Q: The target is PTS sugar transporter subunit IIB, with this sequence: MKVLFVCSGGMSSAIVVSALKKEGEKQGVTIEVLAVGTQEFDAEVRNGWDVAMVAPQVKHRFDGFKASADEAGVPCEAIPAQAYSPLGGPKLLKLVTELAK

The starting minibinder is: SELKKIEDEAFGEEDAANMWITFSDKIGKKYGGSEEFKKFFKDFMDKFTEKFIKENPEEFKKFLEDEDDDEEVEEFLKKFLKEFIKKFIKKLEQ

Structure prediction before any mutation:
């Protein structure tokens, strides 16, 4: 499963991405993740992604990201605040798995 | 101190997501130019998270099962972050 994140960068998103990958390993789900900045998202979402996730730091631009994802045929949602943490891996995995269906 | 300022800013956030973002991003800006530091931070967090879950098994089960906007889920997450932040800052000050 290929998951694209759009974020502002930094350790907050890096750790959340790591938590998702680690939970995938525990459940036997291979998760390929790329995190990109706001300027790269429109081009990258067109490159064959199963799900796009919008980090809280850039949620104010959600409508633009959603429009780009819709054009690419990629399900796109904002990451719930309570999934955006080191503990949130299982919640985030459940969300991306449901969205990829 | 700069660490105390970062701690105070993180603890001043209204929700857990912003507490996490504020702390981790500001720590990352201060120390994260080093891959060695990034690995240290991740390893410390992984060990802390594992221990925290083992010490709070019922609360973690509820955290996974409850809806994202549940007050109990938010309180549990804030407890985790406050304990992590205090312990990590104390480790950095050694």
């Amino acid at each position: 499963m290929k998951v694209l994140f759009v974020c502002s960068g930094g350790m907050s998103s890096a750790i959340v991405v790591s938590a998702l990958k680690k939970e995938g390993e525990k459940q036997g789900v291979t998760i390929e993740v790329l995190a990109v900045g706001t300027q790269e998202f429109d081009a990258e979402v067109r490159n064959g992604w199963d799900v796009a996730m919008v980090a809280p730091q850039v949620k104010h631009r959600f409508d633009g990201f959603k429009a780009s994802a819709d054009e690419a045929g990629v399900p796109c949602e904002a990451i719930p605040a309570q999934a955006y943490s080191p503990l949130g891996g299982p919640k985030l995995l459940k969300l991306v798995t449901e969205l990829a269906k | 101190s700069e660490l105390k300022k970062i701690e105070d800013e993180a603890f001043g956030e209204e929700d857990a997501a912003n507490m996490w973002i504020t702390f981790s991003d500001k720590i990352g800006k201060k120390y994260g130019g080093s891959e060695e530091f990034k690995k240290f931070f991740k390893d410390f967090m992984d060990k802390f998270t594992e221990k925290f879950i083992k010490e709070n098994p019922e609360e973690f089960k509820k955290f996974l099962e409850d809806e994202d906007d549940d007050e109990e889920v938010e309180e549990f997450l804030k407890k985790f972050l406050k304990e992590f932040i205090k312990k990590f800052i104390k480790k950095l000050e050694q």

All structures and binding outcomes here are computed predictions, not assay measurements.

The first mutation is M45A. In the binder's third helix, M45 rests against the target's I15 and P86. If it is adopted, is it worth keeping for binding?

A: Yes, predicted binding improves. The alanine only grazes I15 and P86, but the binder's K42 now reaches target S18, and its T49 reaches target L87. Removing the long side chain may let this helix settle more comfortably. The M45A variant becomes the template, the design that further mutations build on.

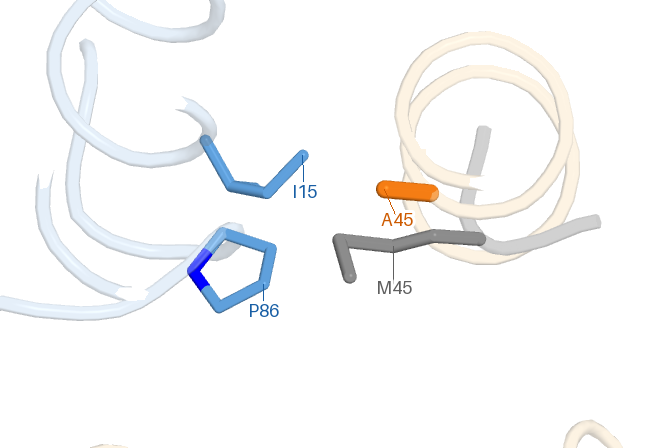
M45A is shown with the old side chain in gray, the new one in orange, and target residues I15 and P86 in blue. In every panel, a dashed line is a polar contact in that particular model; the text counts only contacts that most of the models share.

Q: Binder F41, in the same helix, touches target M11 and I15, while binder I53 touches target L87. Is there any binding benefit from F41M with I53V?

A: No benefit and no harm are predicted, so the template stays. Methionine keeps the phenylalanine's partners, valine nearly loses L87, and binder K42 picks up target A14. Another sizable hydrophobic side chain seems able to serve at position 41.

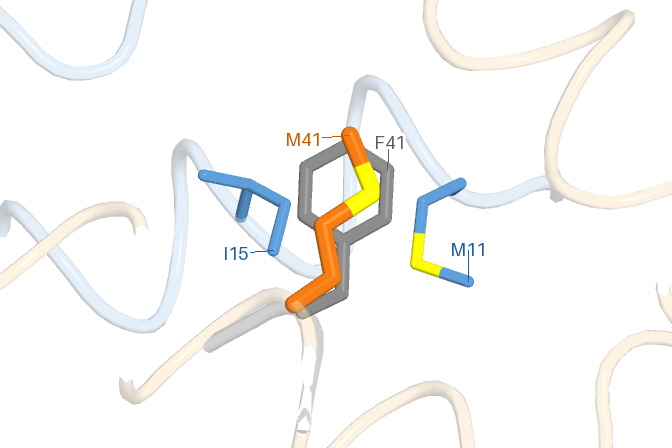
F41M is shown beside target residues M11 and I15.

Q: Next door, binder K42 lies against target I15 and S18. Does binding survive K42I intact?

A: Yes, it is predicted to stay intact, without a gain, and the template keeps K42. Isoleucine meets the same residues, which suggests that the lysine contributes through its hydrocarbon stem more than its charge.

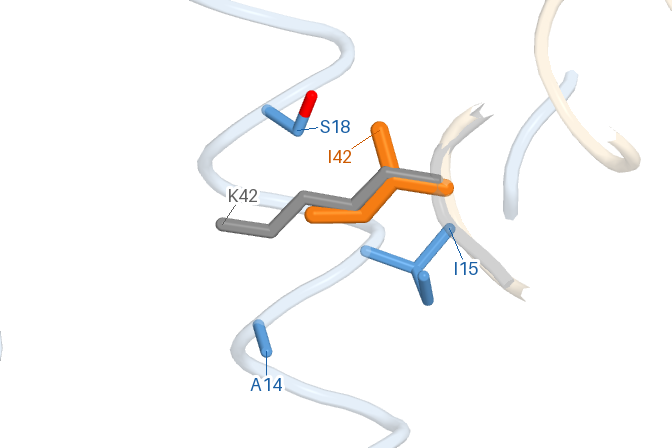
K42I is shown with target residues A14, I15 and S18.

Q: E14 sits in a binder loop and has no lasting contact with the target. True or false: with E14P, the binder no longer binds as well as the template.

A: False; it is expected to bind about as well. Proline also stays clear of the target, and the loop apparently tolerates its rigid ring. The template is unchanged.

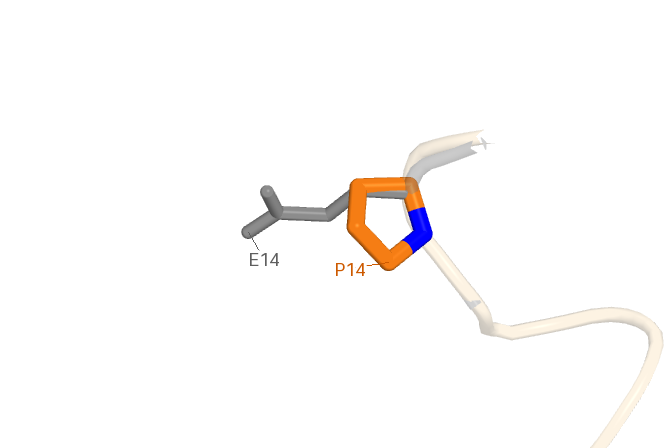
E14P is shown with no target residue near enough to draw.

Q: L81, in the binder's fifth helix, just brushes target P86. Relative to the template, would L81Q raise or lower binding?

A: Neither; predicted binding is about the same, and L81 stays. Glutamine lightly touches target S85 and P86. The backbones of binder D66 and D70 gain hydrogen bonds to target K91 and Q82, while some packing against target K22, Q82 and L87 is lost. Position 81 is probably peripheral enough to accept a polar residue.

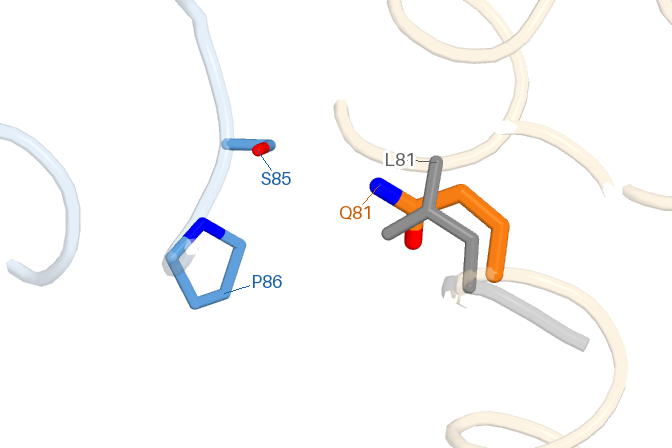
L81Q is shown near target residues S85 and P86.

Q: W20, in the binder's second helix, hydrogen-bonds to the backbone of target S12 and nestles among target S12, I15, Y84, S85 and P86. Might the W20I variant bind more poorly?

A: Yes, poorer binding is expected, so W20 stays. Isoleucine touches only I15 and has no side-chain hydrogen-bond donor. Binder S24 and D25 also lose their hydrogen bonds to the target backbone around M11 and S12. The broad indole ring likely both fills this site and positions its neighbors.

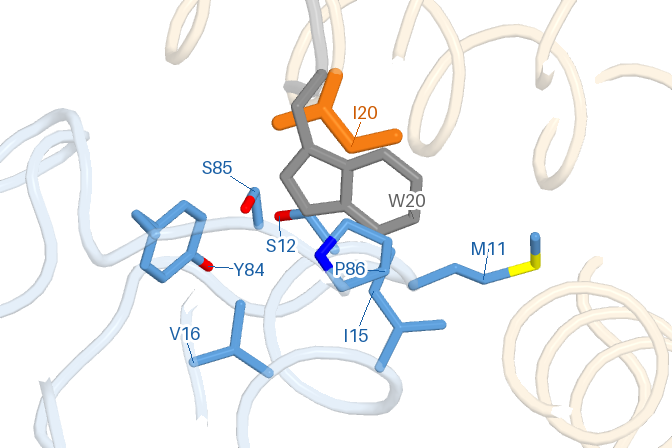
W20I is shown among target residues including S12, I15, Y84 and P86.

Q: One turn along, binder S24 touches target M11 and S12 and hydrogen-bonds to the S12 backbone. Would S24R be worth keeping?

A: No, predicted binding declines sharply. Arginine touches target M11, S12 and I15, but the hydrogen bond is gone, and binder F37 and F41 both lose hold of M11. The space probably suits a small polar residue, with arginine pushing the surrounding surfaces apart.

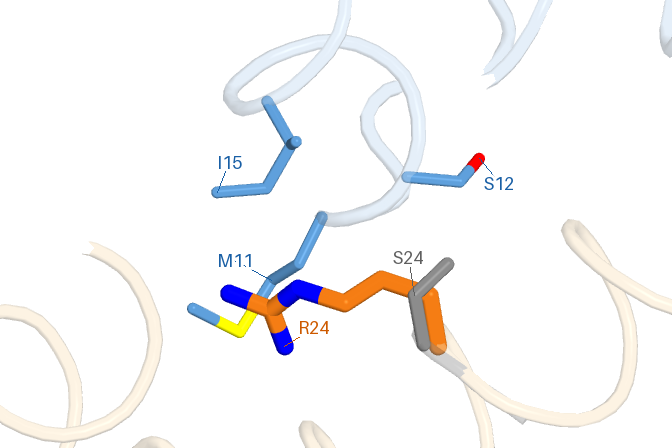
S24R is shown with target residues M11, S12 and I15.

Q: Back at binder W20, which spans the target from S12 and I15 to Y84, S85 and P86, is there any benefit from W20N?

A: None. It is a large predicted liability and is not kept. Asparagine hydrogen-bonds to the backbone of target Y84, but the tryptophan's contacts disappear, as does the bond from binder S24 to target S12. A new polar contact apparently cannot replace so much buried surface.

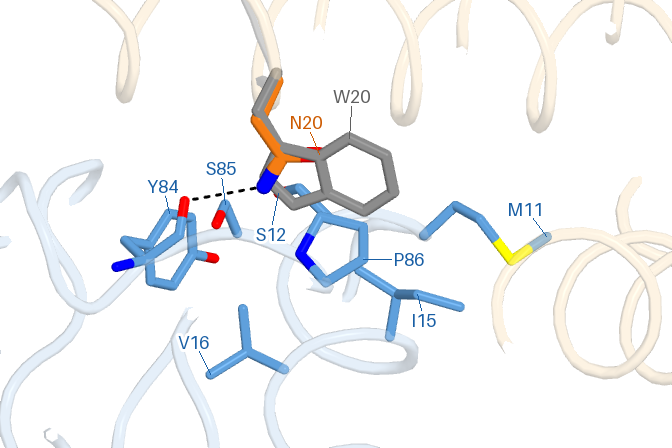
W20N is shown amid target residues including S12, I15, Y84 and S85.

Q: Binder F37, in the third helix, leans on target M11, and binder L81 skims target P86. Does binding survive F37Y with L81A intact?

A: No, it is predicted to weaken, and the template stands. Tyrosine hardly reaches M11, alanine has no persistent target contact, and binder V73 and L77 lose target Q82 and L87, respectively. The added hydroxyl may fit poorly, or the alanine may loosen the fifth helix; this variant cannot separate the two.

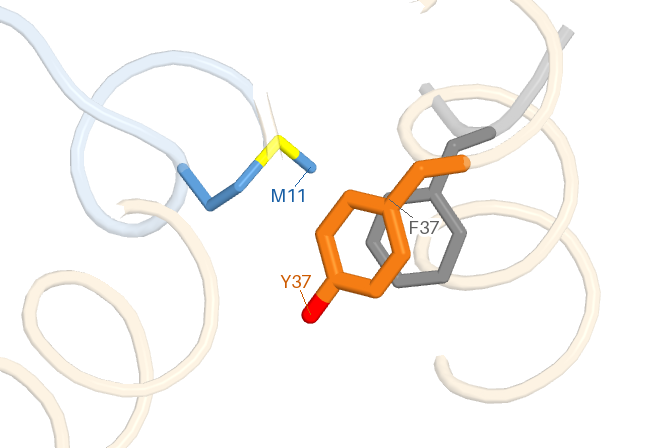
F37Y is shown beside target residue M11.

Q: W20V puts valine in place of the binder's ring between target S12 and P86. True or false: this variant no longer binds as well as the template.

A: True, it is predicted to bind far less well, so it is set aside. Valine touches only target S85, and binder S24 again loses its hydrogen bond to target S12. Being hydrophobic seems insufficient here without the reach to span the site.

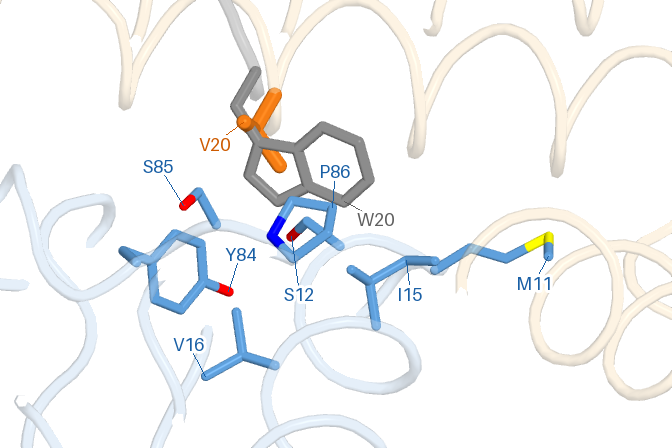
W20V is shown with target residues including S12, I15, S85 and P86.

Q: L64, in the binder's fourth helix, contacts target P90, and D70, in the following loop, grazes target Q82. Would L64V with D70S raise or lower binding?

A: Neither; the prediction is essentially unchanged, and so is the template. Valine still meets P90, and serine still grazes Q82. Binder D66 gains a backbone hydrogen bond to target K91, while binder V73 loses Q82. Neither the leucine's length nor the aspartate's charge appears essential.

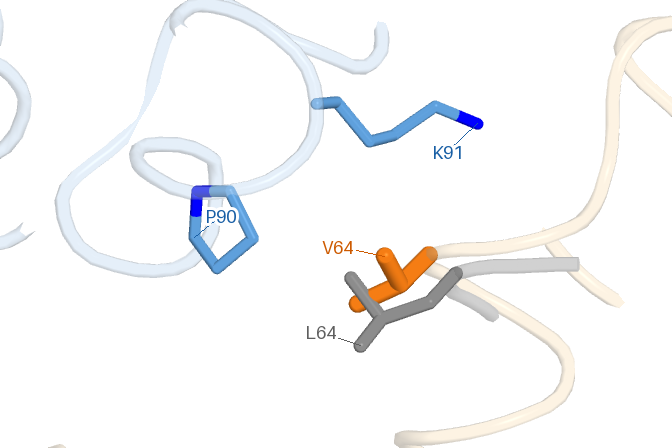
L64V is shown with target residues P90 and K91.

Q: Binder F63, also in the fourth helix, covers target L87, G88 and K91, and its backbone hydrogen-bonds to K91. Might the F63I variant bind more poorly?

A: No; predicted binding is similar, and the template keeps F63. Isoleucine makes only glancing contact with L87 and K91, the hydrogen bond goes, and binder F76 loses L87. Binder D70 gains a backbone hydrogen bond to target Q82, but the contacts do not really explain why the losses cost so little.

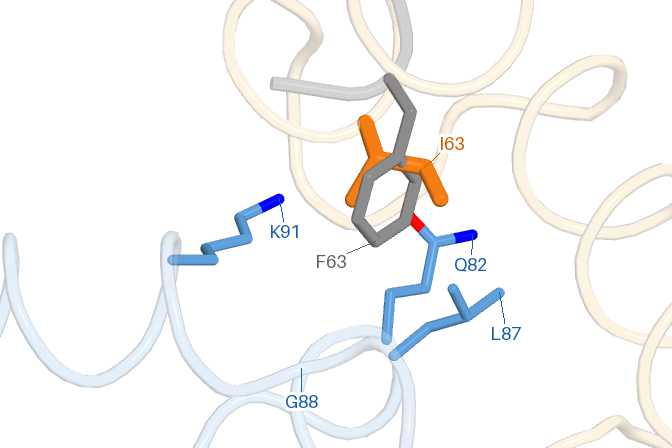
F63I is shown with target residues Q82, L87, G88 and K91.

Q: Binder A45 lightly touches target I15 and P86, and binder F80, in the fifth helix, presses on target P86 and L87. Would A45D with F80L be worth keeping?

A: No, modelled binding declines. Aspartate lies against I15, leucine keeps L87 but loses P86, and binder K42 and D46 lose their packing on target S18 and K22. A charge beside a hydrophobic residue may be costly, as may the loss of the aromatic ring, but neither mutation can be singled out.

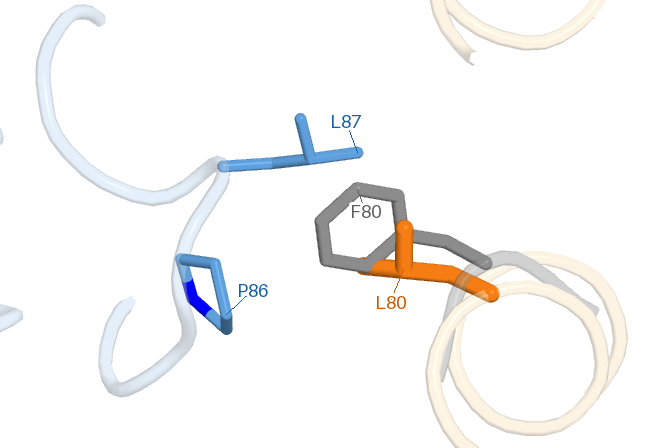
F80L is shown beside target residues P86 and L87.

Q: G33, in a binder loop, makes no regular target contact, while binder F63 sits on target L87, G88 and K91. Any binding benefit from G33M with F63W?

A: Yes, a predicted benefit, and both join M45A in the template. Methionine reaches target G10 and M11. Tryptophan keeps L87, K91 and the backbone hydrogen bond, though not G88. The added hydrophobic cover around M11 is a plausible cause, but the gain belongs to the pair, since neither mutation appears alone.

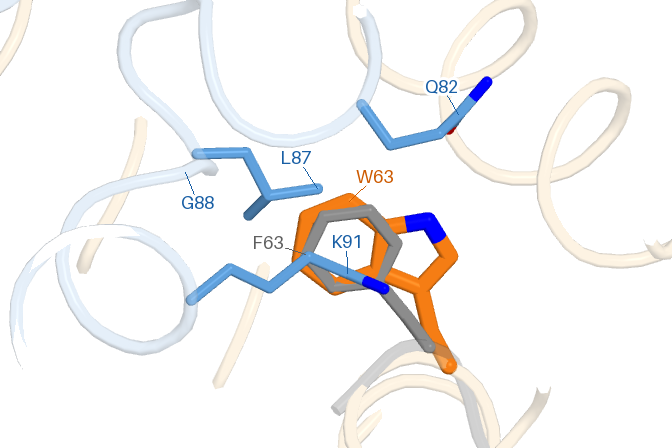
F63W is shown with target residues Q82, L87, G88 and K91.

Q: A17, in the binder's second helix, touches target A81. Relative to the new template, would A17E raise or lower binding?

A: Raise it, according to the prediction, so A17E is carried forward. Glutamate keeps A81 and extends to target P56, although binder E50 loses a salt bridge with target K22. E17 forms no salt bridge of its own, so its longer reach may matter more than its charge.

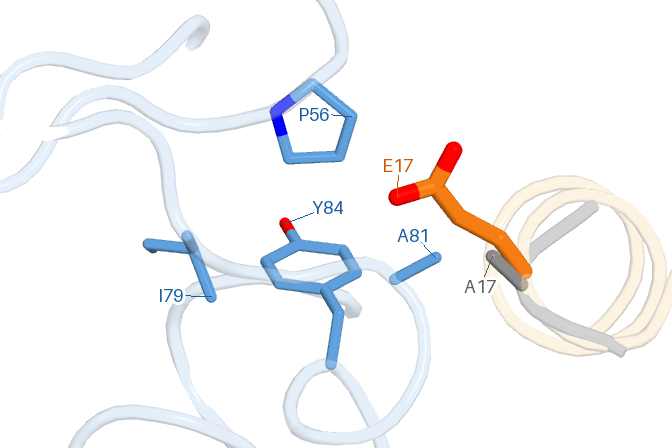
A17E is shown with target residues P56, I79, A81 and Y84.

Q: Binder E17 now meets target P56 and A81, and binder W20 still holds target S12, I15, Y84, S85 and P86. Does binding survive E17I with W20L intact?

A: No, it weakens in the prediction, and neither is kept. Isoleucine retains P56 and A81 and adds Y84. Leucine preserves much of the packing but loses P86 and the hydrogen bond to S12, and binder S24 and D25 lose bonds to the target backbone. The resemblance to the other W20 variants points toward W20L, though E17I may contribute.

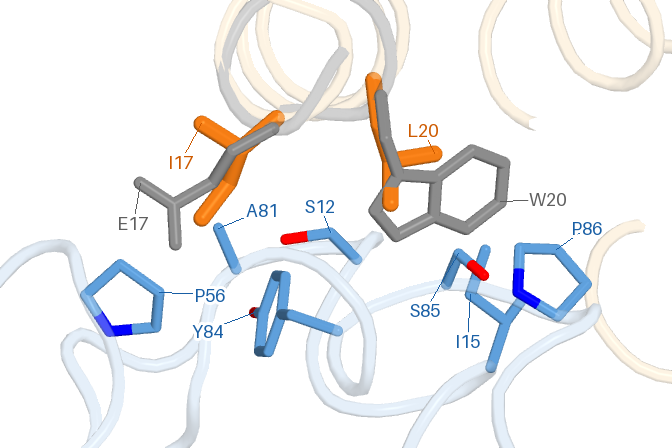
W20L and E17I are shown with target residues including S12, I15, P56, A81 and Y84.

Q: Suppose W20N is made on the current template, where the binder's tryptophan has those same partners. Might this variant bind more poorly?

A: Yes, poorer binding is expected, and W20 remains. Asparagine hydrogen-bonds to the backbone of target Y84 and touches target S85. Binder S24 again loses its bond to target S12, and binder D68 loses its salt bridge with target K91, though binder E67 gains one with target K94. The improvements elsewhere do not seem to make the tryptophan dispensable.

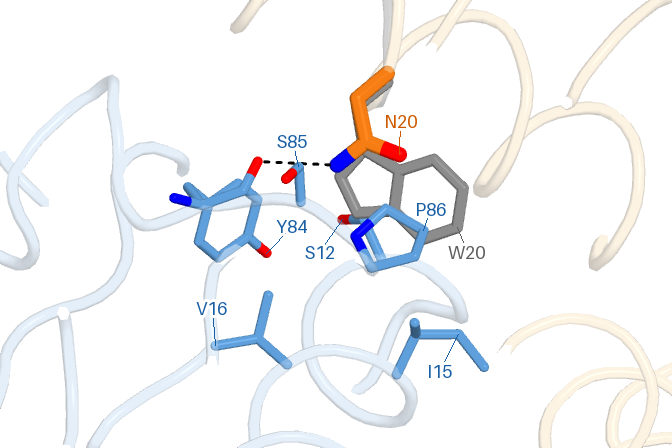
W20N is shown with target residues S12, I15, V16, Y84, S85 and P86.

Q: In the binder's fifth helix, F76 rests on target L87 and F84 on target P86. Would F76A with F84K be worth keeping?

A: No, predicted binding falls steeply. Neither new residue stays in contact with the target. The effects spread, too: binder E17 loses target P56, and binder W20 loses both its packing and its hydrogen bond with target S12. One or both phenylalanines probably help seat the whole binder.

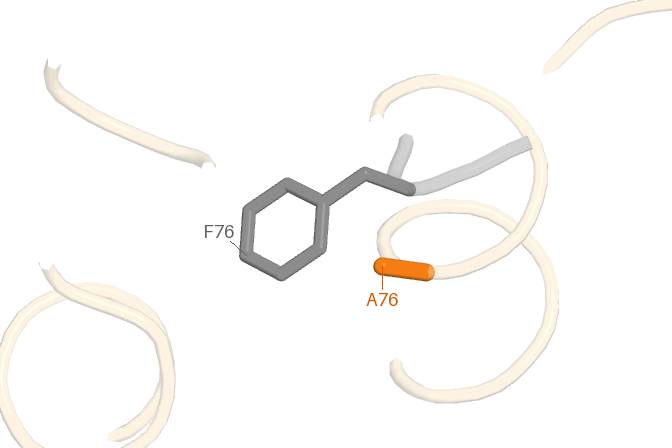
F76A is shown with the old binder laid onto the new pose and no target residue near enough to draw.

Q: Which design is best overall?

A: The template carrying A17E, G33M, M45A and F63W. It is predicted to bind far better than the starting design, and its interface is modelled with confidence.

Its sequence is: SELKKIEDEAFGEEDAENMWITFSDKIGKKYGMSEEFKKFFKDFADKFTEKFIKENPEEFKKWLEDEDDDEEVEEFLKKFLKEFIKKFIKKLEQ

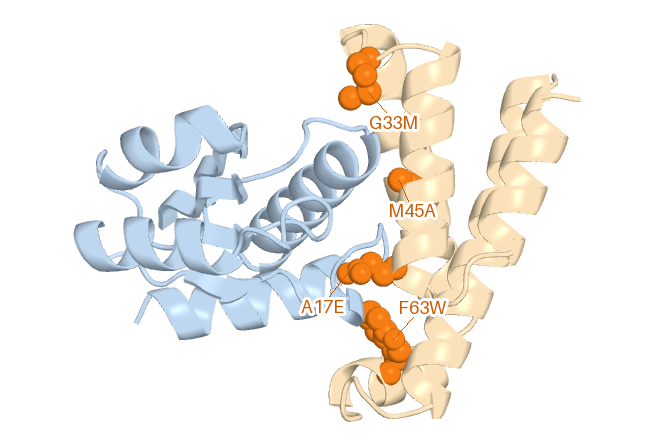
The whole final complex is shown with the target in pale blue, the binder in pale orange, and the side chains changed by A17E, G33M, M45A and F63W as orange spheres.

Q: What does this target want from a binder?

A: The predictions favor an anchor on the binder's second helix: tryptophan at 20 to span the site from target S12 to P86, with a small serine at 24 and aspartate at 25 hydrogen-bonding to the target backbone around M11 and S12. Glutamate at 17 extends this surface to target P56.

They also favor hydrophobic cover on either side. Binder M33, F37 and F41 surround target M11, while binder W63, F76, F80 and F84 gather around target P86 and L87. Position 45 does best with a small alanine among the residues tried. Positions 14, 41, 42, 53, 63, 64 and 70 accept some change, and 81 accepts glutamine.

They disfavor replacing W20 with a smaller residue, whether polar or hydrophobic, and putting a bulky arginine at 24. The pairs F37Y with L81A, A45D with F80L, and especially F76A with F84K are also best avoided, probably because they erode that hydrophobic cover.